# Tuning an antibody against a pyridoxamine 5'-phosphate oxidase family protein

The target is a pyridoxamine 5'-phosphate oxidase family protein from Actinomycetes.

Target sequence: MQDERLTVIDPDECASLLRGSHLGRIALTDGDLPMILPVNFVVDDGDVVFRTSSGSLLAAAVAREPMAFEIDGIEARTRTGWSVLVRGHAQEVTDPAEVVRLEELELVPWAPGDRPHYIRVSAAQTSGRRITVPPVPSEYWG

Starting antibody Fv, with the heavy chain (HC) and light chain (LC) each numbered sequentially: VH: EVQLVESGGGLVQPGGSLRLSCAASGYTFTNYAHHWVRQAPGKGLEWVARVIPNKGRESYNQKFKGRFTLSVDNSKNTAYLQMNSLRAEDTAVYYCARHNLFWWGQGTLVTVSS VL: DIQMTQSPSSLSASVGDRVTITCRSSQSALGSSGYNMLHWYQQKPGKAPKLLIYTASNLQSGVPSRFSGSGSGTDFTLTISSLQPEDFATYFCSQSSSLGATFGQGTKVEIK

Computed backbone of the complex, before any changes:
């Protein structure tokens, strides 16, 4: 169900929003419970690529588990915003030529600590939604 | 097919300016950093500059002290090297290369001579 | 600034010889991913450089197996196990990073 202010973002705009962002949230199942973690990322051929250390994200990528990735932006003053969701399967990037290429794209984690592993989420589905300001008559601009 | 084609080289007088182009095709341009590397006649390779098109971020060999400016046009899949205040020592073949210098164009010759 | 020094600057060799070229860097080439960001190129007169070895030891597709690379940190070696006529060329090492690249001065391999 969609009201007049909630609109779907077309695929090209979703891709543009992804390329313009540097921080997102990765979601996975860790045992029986969901987990969401912030990650710095880049977009590579529509896929989401981020770095991690040993742990649940790496284990899920080695197992090629499904993951979701989300970015958003808001403007609180107007109560408007947008979100983009990528759903797909994770895998570790292990080809040395690809790791070299991705490292050159300046994917630098903002949090301290070593994160030598590159994880790719292959975008099976990308979707976006936007909340906009309703139109107002020009007479209100006074 | 991956292709990098440099153009814009030629003869220019000292103090002049020249703009080199690197037209890319056969891949997603914004997924790769692009480099310029030059080679003076009979000399070795010298890295000049690199740009990351999706971030618009540039890095330069300090030797060129702002005389050279790298830019991109993502809509044309093209990287540019603007060279100003050219000197005889800038005479070289200028190569465009993709990501960590793995793929090279054929080069374009710049000759700076009076 | 990173300084890259190749040794020797030139050498003369015969077909069938084993050729070894070294590259020393003033800074470790180890990248944040754990790979040594050190690459080897071949260049023939009038041609663009051609990648031979990336990340110190990985052979580029289409490059003959007589080429190999080794080393880590600051010291690296390119080896040609049995020199062929098409291998007479100039060889460069390169260290890359997110900030740019640096090349060694080159090693010219000439026919004896």
């Amino acid at each position: 169900m969609q009201d007049e202010r909630l609109t779907v973002i077309d695929p090209d705009e979703c891709a543009s929003l992804l390329r313009g962002s540097h921080l997102g949230r990765i979601a996975l199942t860790d045992g029986d419970l969901p987990m969401i973690l912030p990650v710095n990322f880049v977009v590579d051929d529509g896929d989401v690529v981020f770095r991690t250390s040993s742990g649940s994200l790496l284990a899920a990528a080695v197992a090629r588990e499904p993951m979701a990735f989300e970015i958003d932006g808001i403007e609180a003053r107007t109560r408007t915003g947008w979100s983009v969701l990528v759903r797909g399967h994770a895998q570790e990037v292990t080809d040395p030529a690809e790791v070299v290429r991705l490292e050159e794209l300046e994917l630098v984690p903002w949090a301290p600590g070593d994160r030598p592993h590159y994880i790719r989420v292959s975008a099976a589905q990308t979707s976006g939604r936007r909340i906009t300001v309703p139109p107002v008559p020009s007479e209100y601009w006074g | 097919e991956v292709q990098l084609v440099e153009s814009g080289g030629g003869l220019v007088q000292p103090g002049g300016s020249l703009r080199l182009s690197c037209a890319a095709s056969g891949y997603t341009f914004t997924n790769y950093a692009h480099h310029w590397v030059r080679q003076a006649p009979g000399k070795g390779l010298e890295w000049v500059a690199r740009v990351i098109p999706n971030k618009g971020r540039e890095s330069y060999n300090q030797k060129f002290k702002g005389r050279f400016t790298l830019s991109v046009d993502n809509s044309k899949n093209t990287a540019y090297l603007q060279m100003n205040s050219l000197r005889a020592e800038d005479t070289a073949v200028y190569y465009c290369a993709r990501h960590n210098l793995f793929w090279w164009g054929q080069g374009t010759l710049v000759t700076v001579s009076s | 600034d990173i300084q890259m020094t190749q040794s020797p600057s030139s050498l003369s060799a015969s077909v069938g010889d084993r050729v070894t070229i070294t590259c020393r860097s003033s800074q470790s080439a180890l990248g944040s991913s754990g790979y040594n960001m050190l690459h080897w190129y071949q260049q023939k007169p009038g041609k663009a450089p051609k990648l031979l070895i990336y990340t110190a030891s990985n052979l580029q597709s289409g490059v003959p197996s007589r080429f190999s690379g080794s080393g880590s940190g600051t010291d690296f070696t390119l080896t040609i196990s049995s020199l062929q006529p098409e291998d007479f060329a100039t060889y460069f090492c390169s260290q890359s990073s997110s900030l740019g690249a640096t090349f060694g001065q080159g090693t010219k391999v000439e026919i004896k």

All structures and outcomes here are computer predictions, and none has been tested in the lab.

## 1. LC S32G

LC S32, in CDR-L1, hydrogen bonds to target R51 and E103 through both backbone and side chain. Trimming it to glycine leaves predicted affinity about the same, so the starting design remains the running best.

Glycine keeps the backbone bond to target E103 and adds one to the backbone of target G113, which may offset the bonds it loses.

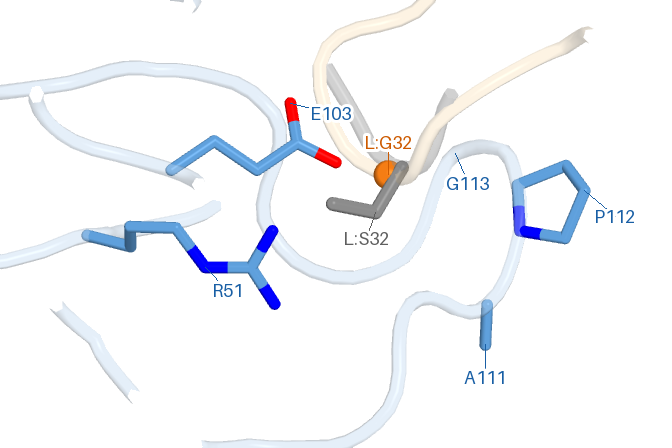
LC S32G near target R51, E103 and G113, with the old side chain in gray, the new residue in orange and the target in blue. In every panel, a dashed line is a polar contact in that particular model; the text follows the consensus of the predictions, so the two can differ.

## 2. LC G31I

Next door, LC G31 only grazes target E103. Isoleucine here is predicted to be tolerated, with no real gain, and is not kept.

The new side chain rests against target E103, but LC S32 and S33 lose their side-chain hydrogen bonds to that glutamate. The gains and losses may simply cancel.

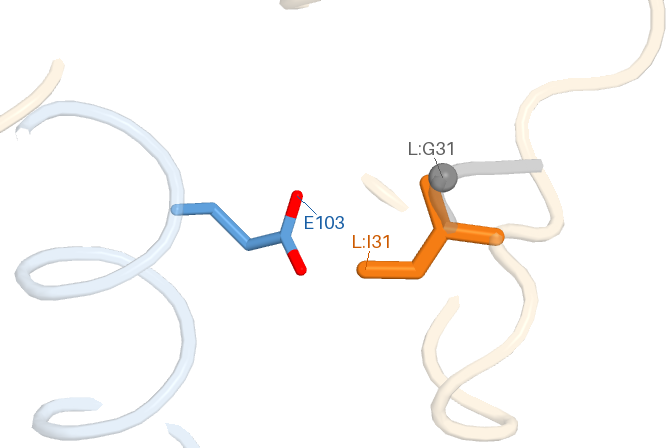
LC G31I beside target E103.

## 3. LC Y54W

The framework residue LC Y54 lies against target P96 and A97, at the start of a helix. With tryptophan in its place, the variant is a better predicted binder and becomes the running best.

LC W54 touches the same pair, while target V100 gains a contact with LC Y35 and loses one with HC N100. Proline stacks well on aromatic rings, so the broader ring probably covers this patch more effectively.

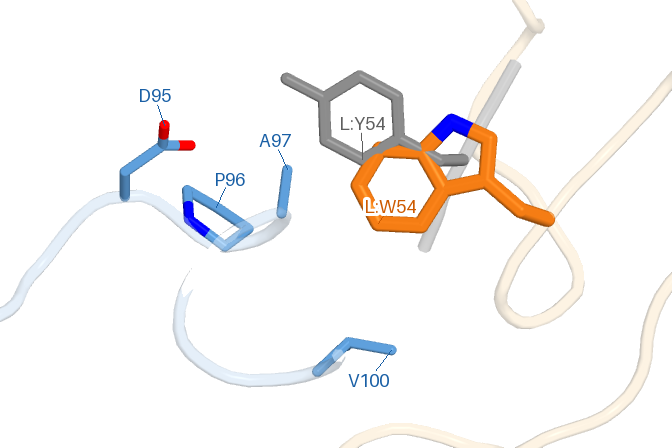
LC Y54W with target D95, P96, A97 and V100.

## 4. HC Y32S and N100S

HC Y32 leans on target R101, while HC N100, in CDR-H3, hydrogen bonds to target E104 and the backbone of target V100. When both become serine, predicted affinity falls sharply, and the pair is dropped.

HC S32 hardly reaches the target, and HC S100 holds target E104 but loses the bond to V100. Serine may be too short at either position, though this variant cannot say which matters more.

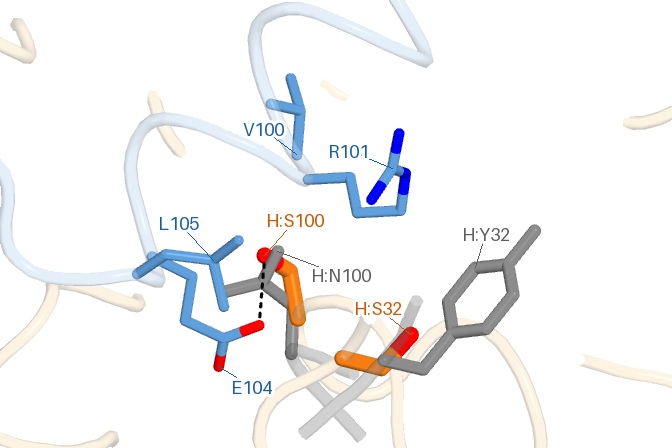
HC N100S and Y32S with target V100, R101, E104 and L105.

## 5. HC K55D, HC F102Y and LC S98K

In the running best, HC K55 bonds to the backbone of target S21 and touches target H22 and V42. HC F102 sits on target V100, and LC S98 brushes target L107. Together, the three swaps are predicted to be damaging, and none is kept.

HC D55 retains only a faint touch on target H22, and HC Y102 has no stable contact. LC K98 reaches target E106 and V108, apparently too little to repay the heavy chain's losses.

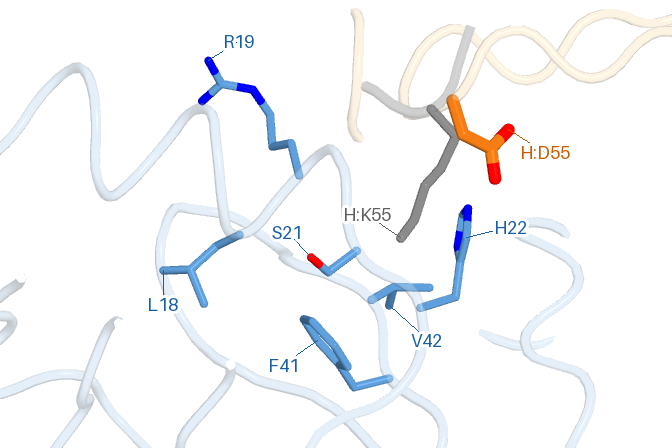
HC K55D near target R19, S21, H22 and V42.

## 6. LC S32N, S96L and S98P

LC S32 hydrogen bonds to target R51 and E103. In CDR-L3, LC S96 has no lasting contact and LC S98 skims target L107. Replacing all three serines is predicted to stabilize the complex, and this variant takes over as the running best.

LC N32 keeps a backbone bond to target E103, nestles against target R51 and W110, and bonds to the backbones of target P109 and A111. LC P98 meets target V108, P109 and W110, while LC L96 makes only glancing contact. The likely benefit is a new grip on this target loop, with an amide for its backbone and a ring for its nonpolar side chains, but no single swap can claim it.

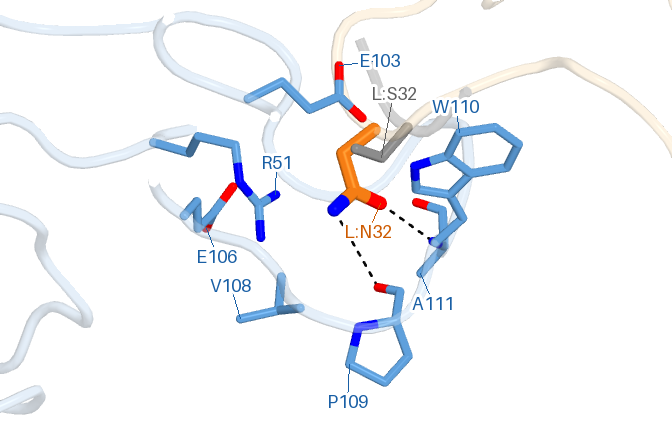
LC S32N among target R51, E103, P109, W110 and A111.

## 7. LC A29W and T55W

LC A29 is just within reach of target W110, as LC T55 is of target V100. Tryptophan at both positions makes a far poorer predicted binder, so the running best stands.

LC W29 finds target L107, and LC W55 covers target V99, V100 and E103. However, HC R50 loses its salt bridge to target E104, and HC N54 leaves target R19. The added bulk may shift the antibody at the heavy chain's expense.

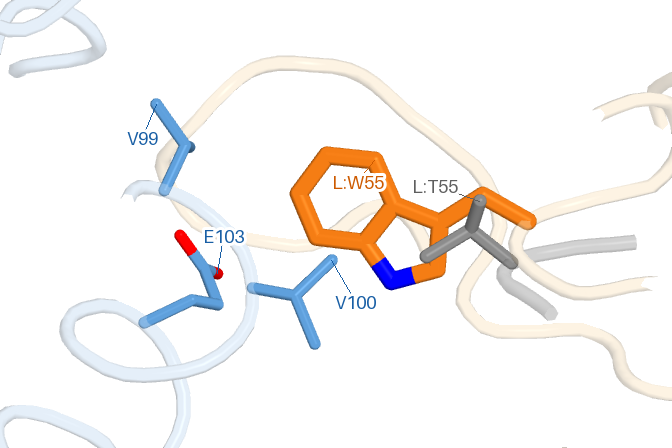
LC T55W with target V99, V100 and E103.

## 8. HC K55P, H99R and N100P

HC K55 now sits loosely near target R19, S21, F41 and V42. HC H99 contacts target R101, and HC N100 touches target E104 and bonds to it through its backbone. The three swaps are predicted to destabilize the complex severely and are discarded.

HC P100 touches target V100 but loses the bond to E104, as expected for a residue with no backbone NH. HC R99 leaves target R101, perhaps through charge repulsion, and HC P55 merely grazes target R19. Any of these could contribute.

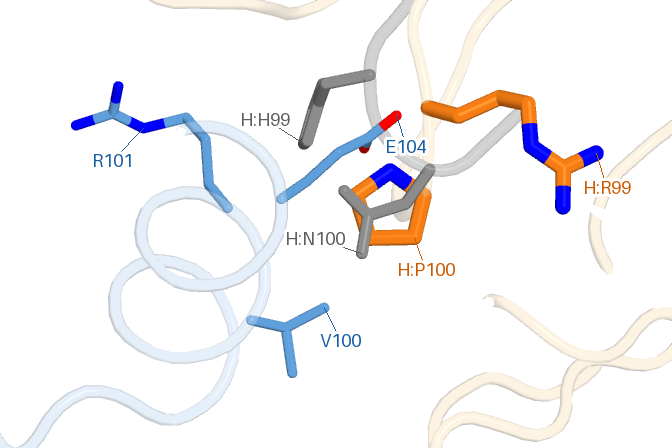
HC N100P and H99R with target V100, R101 and E104.

## 9. LC S33T

LC S33 hydrogen bonds to target E103 through both backbone and hydroxyl. Threonine adds one methyl group. Predicted affinity falls steeply, and serine stays.

LC T33 keeps the side-chain bond and gains contacts with target V99, P116 and Y118, but its backbone bond disappears. Neighboring LC N32 trades target R51 and P109 for G113 and D114. The branched side chain seems to nudge CDR-L1 out of a snug fit.

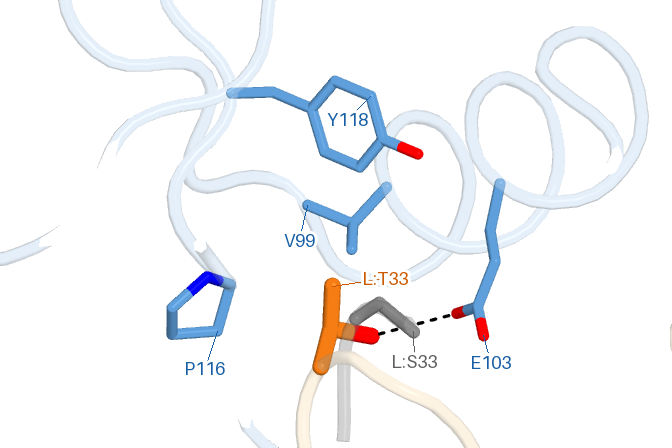
LC S33T with target V99, E103, P116 and Y118.

## 10. HC I52Y

HC I52, in CDR-H2, makes a hydrophobic contact with target L105. The tyrosine variant is a poorer predicted binder and is set aside.

Tyrosine touches target E104, L105 and L107 and bonds to the backbone of that glutamate. These richer contacts do not explain the decline.

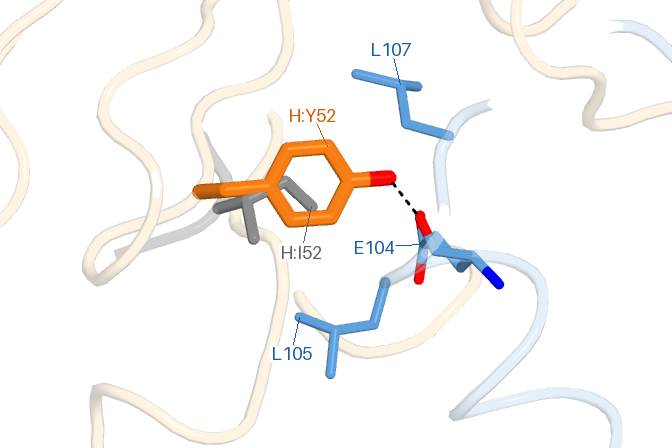
HC I52Y with target E104, L105 and L107.

## 11. LC G31V and S33T

LC G31 lightly touches target E103, W110 and P112, while LC S33 hydrogen bonds to target E103. This pair of swaps is predicted to be highly damaging and is not carried forward.

LC V31 meets target W110, and LC T33 again presses on target V99, P116 and Y118. LC N32 loses target R51 and its backbone bond to E103. Since LC S33T alone causes a large predicted loss, the valine need not be at fault, but it offers no rescue.

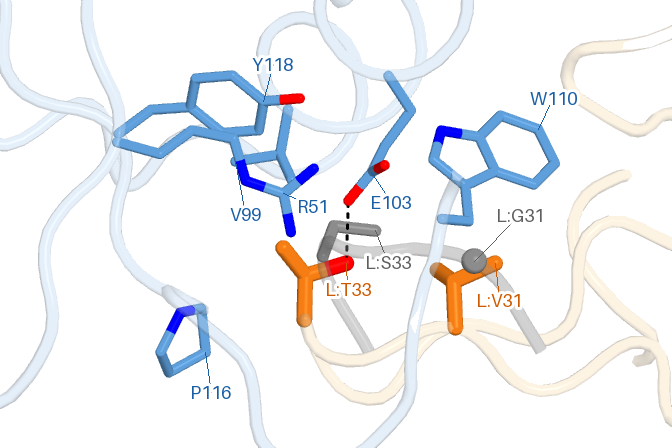
LC S33T and G31V with target R51, V99, E103, W110, P116 and Y118.

## 12. LC S33Y and P98Y

LC S33 holds target E103, and LC P98 lies along target V108, P109 and W110. With tyrosine at both sites, predicted affinity falls a long way, leaving the running best unchanged.

LC Y33 reaches the same patch as threonine did, with no hydrogen bond to target E103, and LC N32 again loses target R51. LC Y98 keeps target P109 but exchanges V108 and W110 for L107. Crowding at LC position 33 is plausible, although the lost proline may also matter.

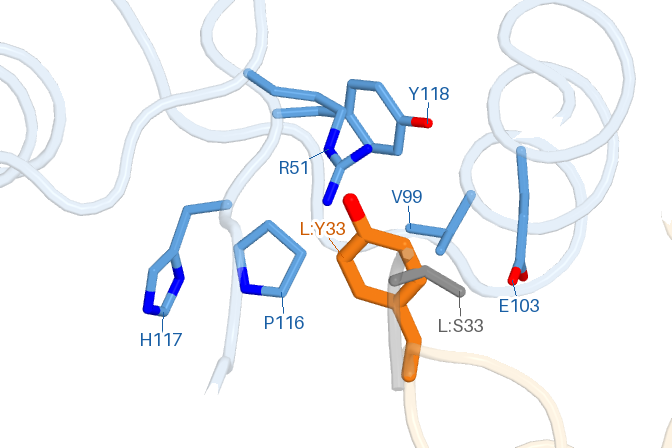
LC S33Y with target V99, E103, P116 and Y118.

## 13. LC S28L

LC S28 has only a marginal contact with target W110. Leucine makes essentially no difference to predicted affinity and is not adopted.

Its contact is just as faint, suggesting that this position is too peripheral for a hydrophobic side chain to help.

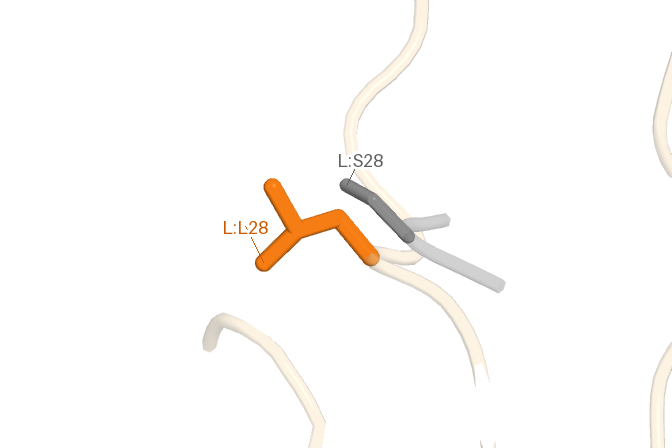
LC S28L, with no target residue close enough to be drawn.

## 14. HC N31T and H99N

HC N31 bonds to target R101 through its backbone, and HC H99 rests against the same arginine. Swapping both is predicted to be advantageous, giving a new running best.

HC T31 keeps the backbone bond and also settles against target R101, while HC N99 preserves the histidine's contact. A closer fit around the arginine may explain the gain, though neither swap is tested alone.

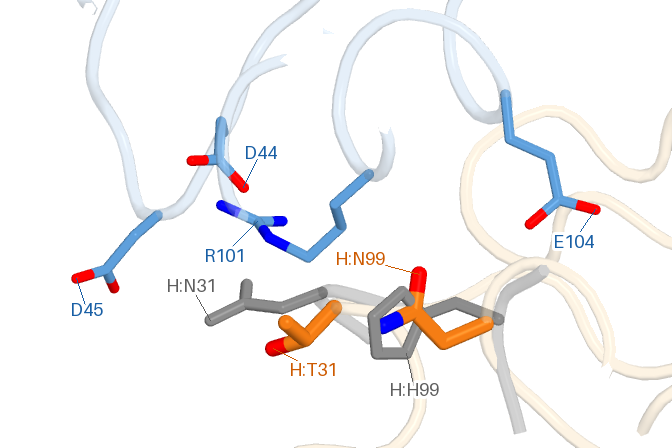
HC N31T and H99N with target D44, D45, R101 and E104.

## What this target wants from a binder

Variant 14 is the best overall and a far better predicted binder than the start. It carries HC N31T and H99N, plus LC S32N, Y54W, S96L and S98P, and its interface is modelled with confidence.

Final sequence: VH: EVQLVESGGGLVQPGGSLRLSCAASGYTFTTYAHHWVRQAPGKGLEWVARVIPNKGRESYNQKFKGRFTLSVDNSKNTAYLQMNSLRAEDTAVYYCARNNLFWWGQGTLVTVSS VL: DIQMTQSPSSLSASVGDRVTITCRSSQSALGNSGYNMLHWYQQKPGKAPKLLIWTASNLQSGVPSRFSGSGSGTDFTLTISSLQPEDFATYFCSQLSPLGATFGQGTKVEIK

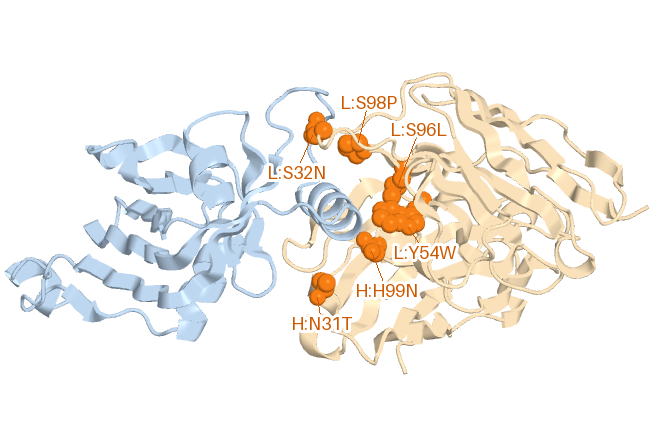
The final complex, with the target in pale blue, the binder in pale orange and the changed side chains as orange spheres.

The predictions favor a binder that follows the target helix from P96 to E106. Its nonpolar start suits aromatic rings: LC W54, LC Y35 and HC F102. Target R101 is met by neutral side chains at HC T31, Y32 and N99. The glutamates want polar partners, with LC N32 and S33 bonding to target E103, and HC H35, HC R50 and the backbone of HC N100 holding target E104.

Past the helix, the predictions favor engaging the target loop from L107 to P112, here with an amide at LC 32 and proline at LC 98. At HC 52, isoleucine is preferred to tyrosine.

The clearest predicted liability is enlarging LC S33, even by a methyl group. Combined swaps also argue against shrinking HC Y32 and N100 together, putting arginine and proline at HC 99 and 100, or placing tryptophans at LC 29 and 55. In these models, extra contacts tend to disappoint when they cost established bonds to target E103 and E104.